# Editing a minibinder against a DUF1311 domain-containing protein

A surface that mixes oily side chains, charges and exposed backbone sets a binder a chemical problem: it must cover nonpolar groups without leaving polar ones cut off from both water and a partner. The site studied here, on a DUF1311 domain-containing protein from Enterobacterales, was such a surface. Every structure described was a computer model, and each gain or loss was estimated by calculation, not measured.

Target sequence: MKIKLLALLICLPVVSFAKEPQTCNSSMQSHPDMIDCIQTSTKKIEDSIKEIITKSGKEYSIDMAFYNSQRKSISERCSLYNSMEGQRTDLIENQCEYDGVEQLNDFIKTYMKTVDNY

Starting 80-residue binder: NQQQIQAIKQLMQQLQQMYQQIMAQLKAMKAEAEKLRKEGILPEEAKQLEKELDEMMEFVARKHEDAQIALMVQVFMLKN

This is the structural model for those sequences.
């Protein structure tokens, strides 16, 4: 029993022949890597907001309908950059998405602090 | 041009080093607050300090990521 469990634990770090997303850094030179790191950073913030709503949303009157409406608005305004052409458009649009989601997160945190201090 | 690109990349590296130092210091302060709490020395104040340090670390991490993204995009725009 314990020997088989130990063998399973040794086999668990099957890691990663899959490419892992990276945070943005000074060594990045390719357009796809830059897009990937921005999108990874955006997703981290989105997941953090969704976790807040799951754990505390009812207490603060925040739900997924609010989040989905705000996220849609961010994407709609950032999509204006899609009228431009070239690889610059993708980076600008993705940076716009990141900034919008980061601002939404800052608003939610500020709002929750305001409620807590009332 | 190439001089501007290298200056921005150097700034990104300097910001990364400052970020690592700031986070190391905040983590050390949190560890000290945790020690005080576990020893029963001002435990509610220590618990509040741990929470504030966690919030500060999250804020610093987010602002660092903002800066790295903005500078990385600027480097791309200068190359293309």
């Amino acid at each position: 029993m314990k020997i088989k469990l130990l063998a399973l634990l040794i086999c668990l770090p099957v890691v990663s022949f899959a490419k892992e997303p990276q945070t943005c850094n000074s060594s990045m030179q390719s357009h796809p890597d830059m897009i990937d790191c921005i999108q990874t950073s955006t997703k981290k913030i989105e997941d953090s907001i969704k976790e807040i709503i799951t754990k505390s949303g009812k207490e603060y009157s925040i739900d997924m309908a609010f989040y989905n409406s705000q996220r849609k608005s961010i994407s709609e305004r950032c999509s204006l950059y899609n009228s431009m052409e070239g690889q610059r458009t993708d980076l600008i649009e993705n940076q716009c998405e990141y900034d919008g989601v980061e601002q939404l997160n800052d608003f939610i945190k500020t709002y929750m602090k305001t409620v807590d201090n009332y | 041009n190439q001089q501007q690109i290298q200056a921005i990349k150097q700034l990104m590296q300097q910001l990364q080093q400052m970020y690592q130092q700031i986070m190391a210091q905040l983590k050390a302060m949190k560890a000290e607050a945790e020690k005080l709490r576990k020893e029963g020395i001002l435990p509610e104040e220590a618990k509040q300090l741990e929470k504030e340090l966690d919030e500060m670390m999250e804020f610093v991490a987010r602002k660092h990521e903002d800066a790295q993204i903005a500078l990385m995009v600027q480097v791309f725009m200068l190359k293309n």

The binder met the target mainly through its second helix. At one end of that contact, binder E58, R62 and K63 formed salt bridges with a charged patch of target E102, D106 and K109. In the middle, binder E65 and D66 hydrogen-bonded to target S41 and Y98, respectively. Beyond them, binder I69, M72, V73, F76 and M77 lay against a largely nonpolar surface. Each design was made from, and compared with, the best one so far, called the parent.

1. With E58→S and I69→V, the predicted association deteriorated sharply. No reliable bound arrangement emerged. In the parent, binder E58 paired with target K109, while I69 rested against target C24, I38 and Y98. Serine gave up the charge and valine shortened the side chain, and either could have mattered.

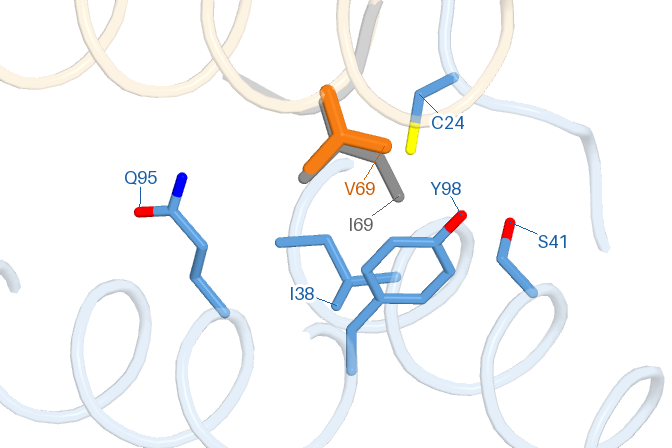
I69→V, overlaid on the parent's pose near target C24, I38 and Y98, with the old side chain gray, the new one orange and target residues blue. Here and below, any dashes link polar atoms that lie close in one sampled model; a bond that most other predictions lack is treated as absent in the text.

2. Against the parent, the M12→A, F76→M, N80→D variant lost on predicted affinity. On the binder's first helix, A12 only grazed target S26, where methionine had covered N25 and S26. Binder M76 kept target M34 and L91 but gave up the ring's contacts with H31, Q87 and R88. Binder D80 formed a salt bridge with target R88, which apparently could not offset the lost packing.

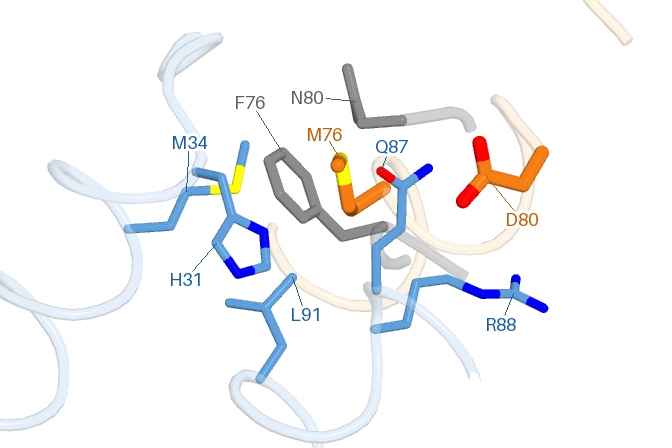
F76→M and N80→D beside target H31, M34, Q87, R88 and L91.

3. Modelled binding after E58→S, V73→I and F76→L deteriorated greatly. The model could not place the binder with confidence. The edits removed the charge facing target K109, added bulk beside target Q95 and replaced the ring lying on target M34 and L91. Their effects could not be separated.

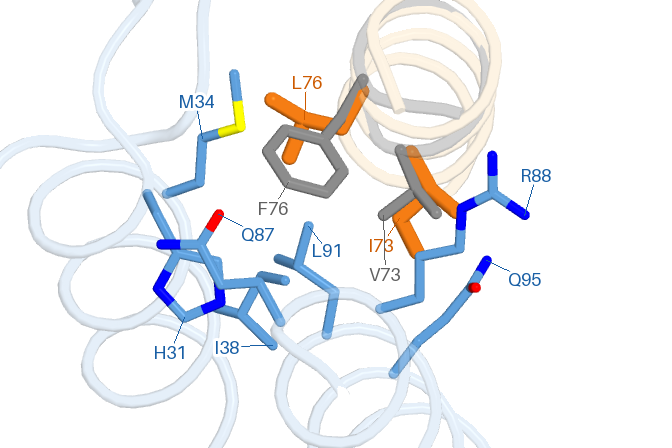
F76→L and V73→I, overlaid on the parent's pose near target M34, L91 and Q95.

4. With D66→L and M72→N, the computed association weakened. The binder shifted on the target. Its L66 still touched target Y98 but could not hydrogen-bond to it. Binder N72 made hydrogen bonds to the target loop at T23 and S26, abandoning methionine's contacts with M28, M34, C37 and I38. Those new bonds may have been poor compensation for the nonpolar packing.

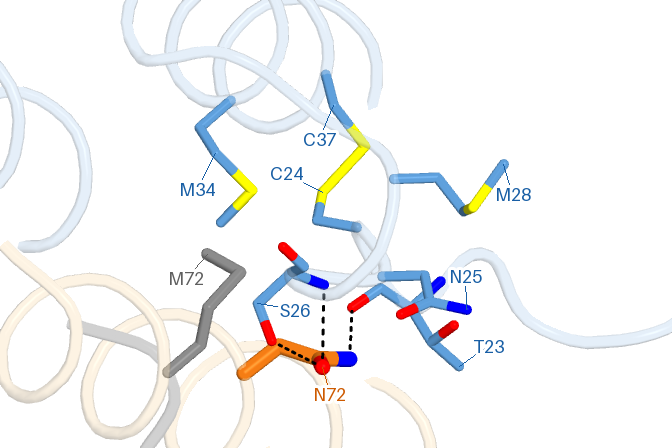
M72→N among target T23, C24, N25, S26, M28, M34 and C37.

5. The K63→N, D66→F, F76→S variant lost heavily to the parent on predicted affinity. Its position on the target was uncertain. Binder K63 had paired with target E102, and D66 had hydrogen-bonded to target Y98. Asparagine lacked the charge, phenylalanine lacked the polar group, and serine was probably too small to cover the patch under F76.

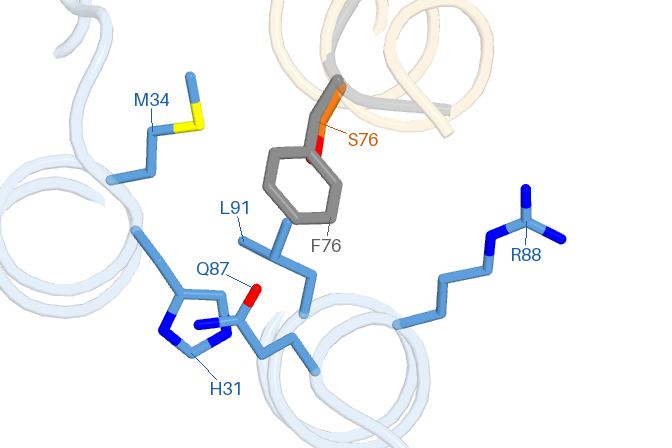
F76→S, overlaid on the parent's pose near target H31, M34 and L91.

6. Predicted binding after M72→Q and F76→Y fell steeply. No dependable complex was obtained. Both edits roughly preserved size but introduced polar groups where the parent had covered target M34, I38 and L91. Burying such groups without partners is costly, which offered a possible explanation.

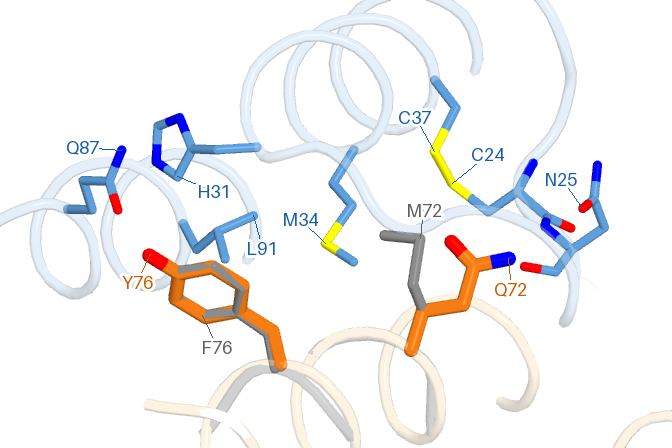
F76→Y and M72→Q, overlaid on the parent's pose near target C24, H31, M34 and L91.

7. With R62→K, E65→L and M77→I, the modelled association became much weaker. There was no trustworthy structure to inspect. Lysine retained the charge facing target E102 and D106, but leucine could not replace binder E65's hydrogen bond to target S41. Isoleucine put a branched side chain where methionine had reached target R88 and I92.

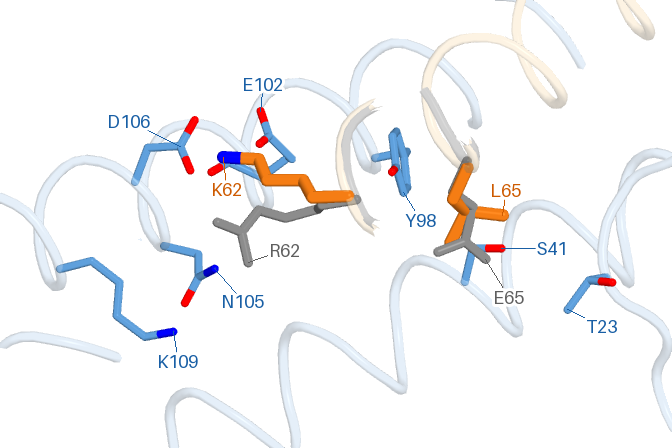
R62→K and E65→L, overlaid on the parent's pose near target S41, E102 and D106.

8. Against the parent, the Q16→E, E65→Q, D66→Q variant won on predicted affinity. The binder shifted, and its position 16, previously without a steady partner, hydrogen-bonded to target T23. Binder Q65 kept the bond to target S41, added bonds to the backbone of Q22 and C24, and packed against T23, C24 and Y98. Unlike a carboxylate, an amide can donate hydrogen bonds as well as accept them, which plausibly suited this loop. Binder Q66 traded its hydrogen bond with target Y98 for one with D99, and no longer placed a negative charge near E102. No edit could be credited alone; all three were carried into the new parent.

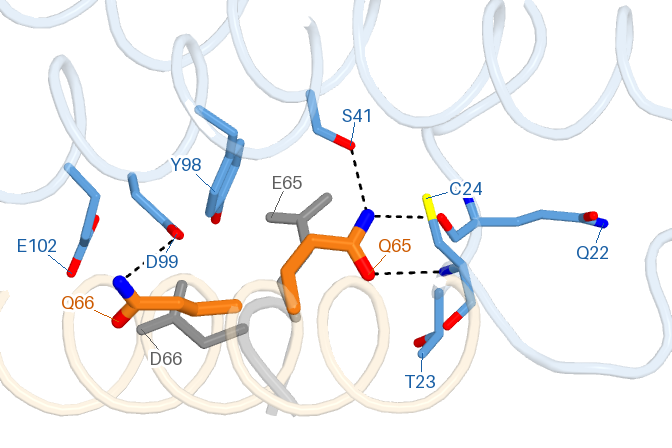
E65→Q and D66→Q with target Q22, T23, C24, S41, Y98, D99 and E102.

9. Computed binding after E58→L, R62→Q and M77→L deteriorated. Binder L58 merely brushed target K109, losing the salt bridge. Binder Q62 hydrogen-bonded to target N105 but surrendered arginine's salt bridges and its packing on I45 and E102. Binder L77 kept target R88 and lost I92. The thinner contact around the charged patch was a possible cause.

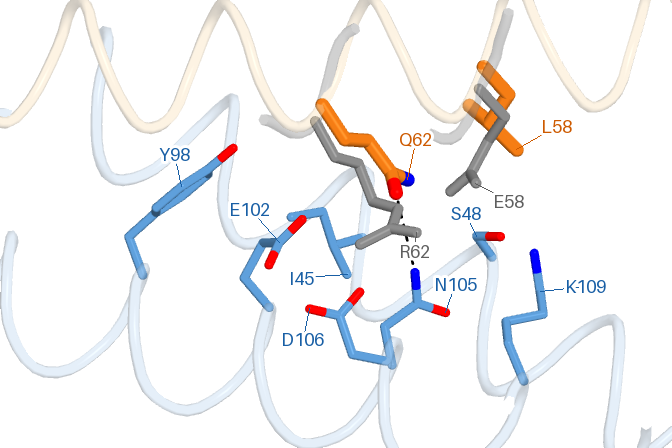
R62→Q and E58→L near target I45, S48, E102, D106 and K109.

10. With E58→F, R62→N and I69→L, the predicted association dropped severely. The binder found no convincing placement. Neither F58 nor N62 could form the parent's salt bridges to the target's charged patch. Leucine kept position 69 nonpolar but altered its shape against target C24, I38, Q95 and Y98.

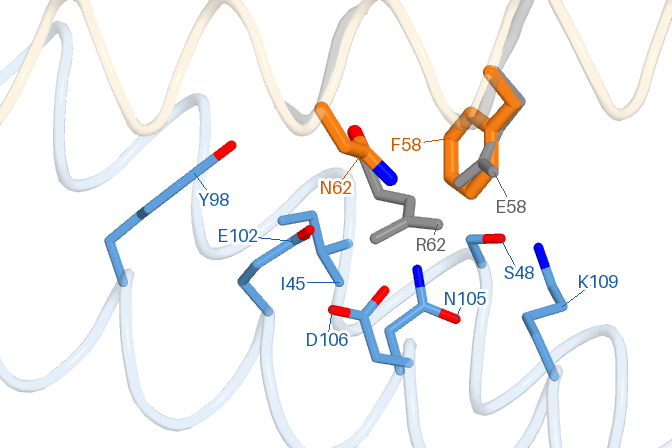
R62→N and E58→F, overlaid on the parent's pose near target I45, E102 and K109.

11. Beside the parent, the Q66→L, V73→F variant lost badly on modelled affinity. Its bound geometry remained unresolved. Leucine could not keep binder Q66's hydrogen bond to target D99, and phenylalanine may have been too bulky where valine had met target Q95.

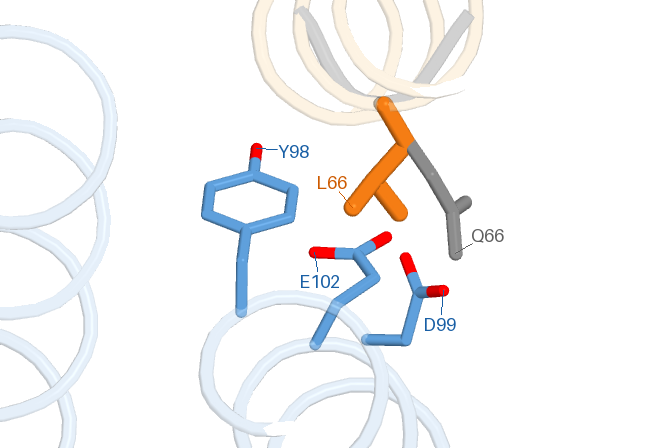
Q66→L, overlaid on the parent's pose near target Y98, D99 and E102.

12. Predicted binding after Q66→Y and F76→Y declined. Binder Y66 stayed against target Y98, with a backbone hydrogen bond, but lost the bond to D99. Binder Y76 retained target H31, M34 and L91 while losing R88. Binder R62 also let go of target I45, so the cost may have extended beyond the edited positions.

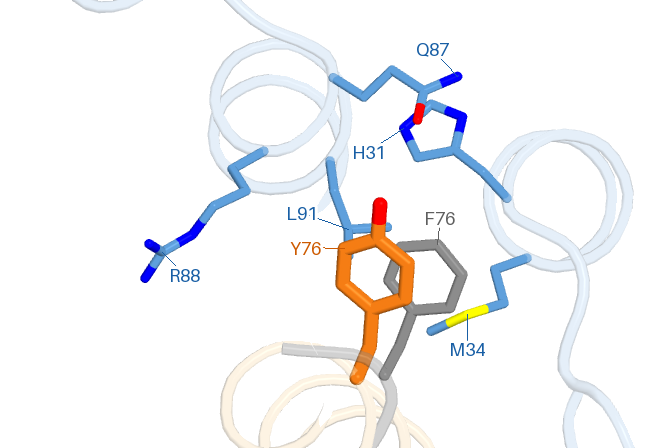
F76→Y with target H31, M34, Q87, R88 and L91, the parent overlaid on the new pose.

13. With K63→E, Q65→S and M77→G, the computed association worsened drastically. The binder sat in a different arrangement, with E63 lacking a steady partner and S65 and G77 just skimming target F107 and Y118. Reversing the charge opposite target E102 and D106, shortening the side chain that reached the target loop, and putting flexible glycine in a helix could each have contributed.

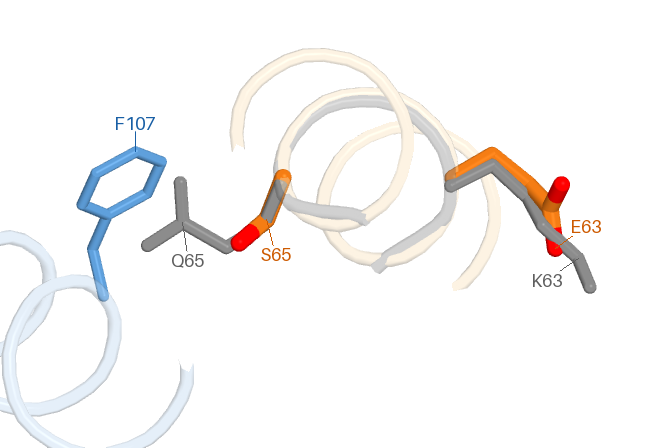
Q65→S and K63→E with target F107, the parent overlaid on the new pose.

14. Against the parent, the E55→Q, H64→Y variant lost on predicted affinity. Binder position 55 gave up only a marginal contact with target K113, and Y64 touched target T23 as histidine had. These local contacts explained little. Next door, however, binder Q65 lost its packing on T23 and its bond to the target C24 backbone, suggesting an indirect cost.

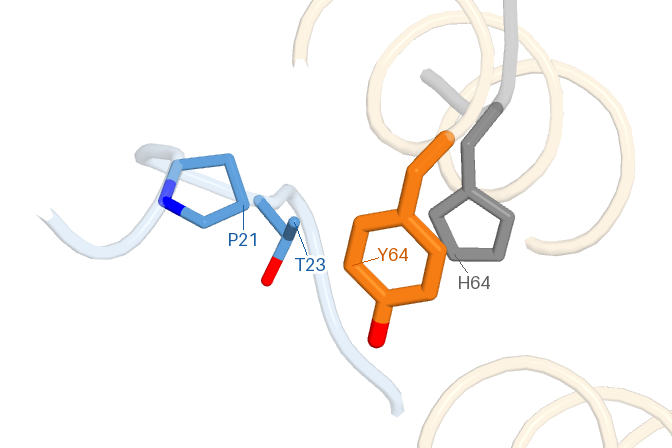
H64→Y beside target P21 and T23.

15. Modelled binding after R62→I and M77→L improved. Binder I62 lost the salt bridges to target E102 and D106 but kept the packing on I45 and E102 and the backbone hydrogen bond to Y98. It also removed a positive charge near target K109. Binder L77 touched target R88 but not I92, and Q66 gained contact with target E102. Since design 9 had also carried L77, but with a Q62 that missed I45, nonpolar packing at 62 may have mattered more than charge. That design had also lost E58, so the comparison was imperfect. Both edits passed into the new parent.

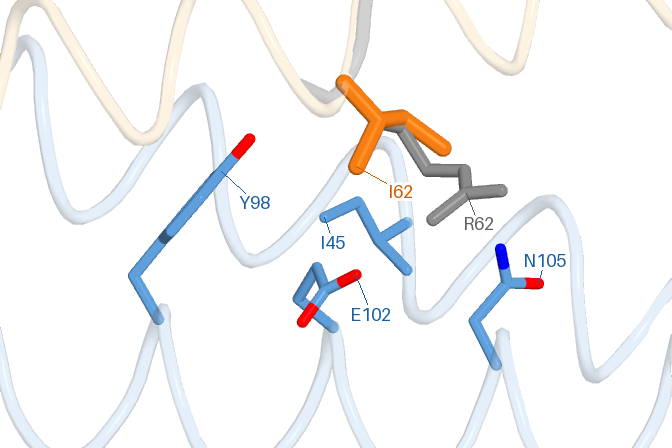
R62→I with target I45, Y98, E102 and N105, the parent overlaid on the new pose.

16. With Y19→F, E58→N and Q65→K, the predicted association deteriorated markedly. The binder shifted, and its F19 lost tyrosine's contact with target E20. Binder N58 gave up both the hydrogen bond to target S48 and the salt bridge to K109. Binder K65 still lay against target C24, S41 and Y98 but made none of glutamine's hydrogen bonds, suggesting that length alone was insufficient there.

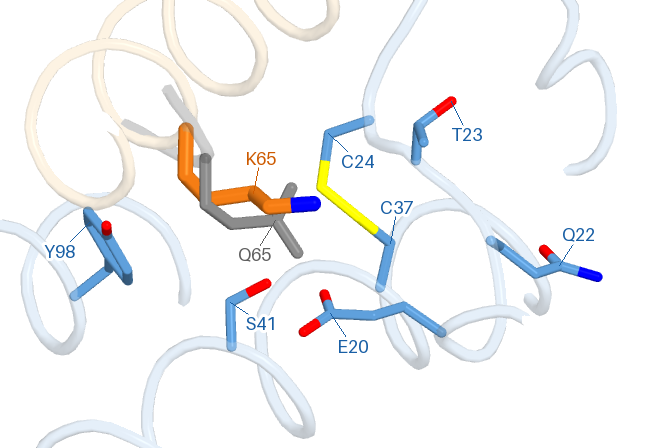
Q65→K among target Q22, T23, C24, S41 and Y98.

17. The Y19→W, K63→M, A70→M variant fell far behind the parent on computed affinity. No credible complex was modelled. Methionine at 63 removed the charge paired with target E102, while the other edits added bulk near target E20 and Q95. Lost attraction and crowding were both possible.

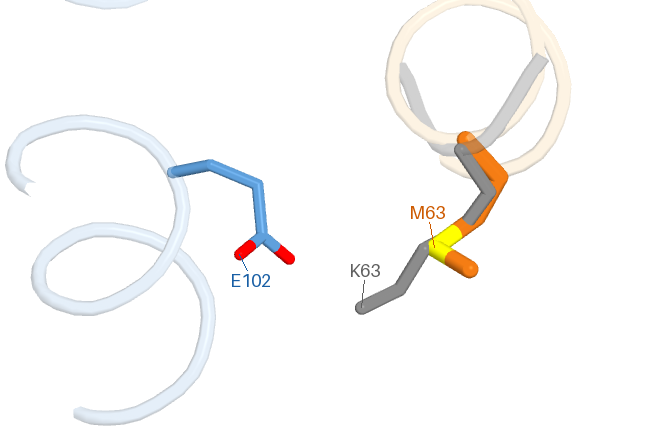
K63→M, overlaid on the parent's pose beside target E102.

Design 15 was the best overall, with a confidently modelled interface and much stronger predicted binding than the start. It carried Q16→E, R62→I, E65→Q, D66→Q and M77→L.

Final sequence: NQQQIQAIKQLMQQLEQMYQQIMAQLKAMKAEAEKLRKEGILPEEAKQLEKELDEMMEFVAIKHQQAQIALMVQVFLLKN

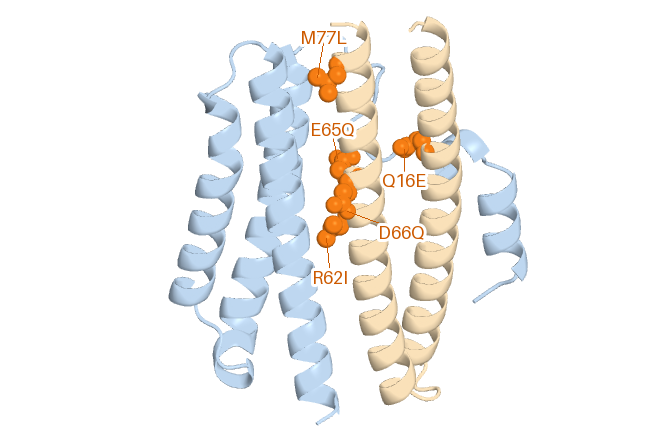
The final complex, with the target pale blue, the binder pale orange and side chains differing from the start as orange spheres.

The predictions favored a binder whose second helix matched each part of the site, although edits always came in groups and individual preferences remained inferences. Over the target's C24, M34, I38 and L91, they favored nonpolar binder residues: I69, M72 and the unmodified ring of F76, flanked by a small V73 and by L77. In the middle, they favored neutral amides, with binder Q65 bonding to the target's loop backbone and S41, and Q66 to target D99. Binder E16 and Y19 on the first helix added contacts with that loop.

At the charged end, the predictions favored keeping binder E58 opposite target K109 and binder K63 opposite target E102, with nonpolar I62 against target I45. Every design that replaced E58, K63 or F76 had weaker predicted binding. The other changes to avoid, on this evidence, were polar side chains at binder position 72, extra bulk at 73, and replacements at 65 or 66 that sacrificed their hydrogen bonds.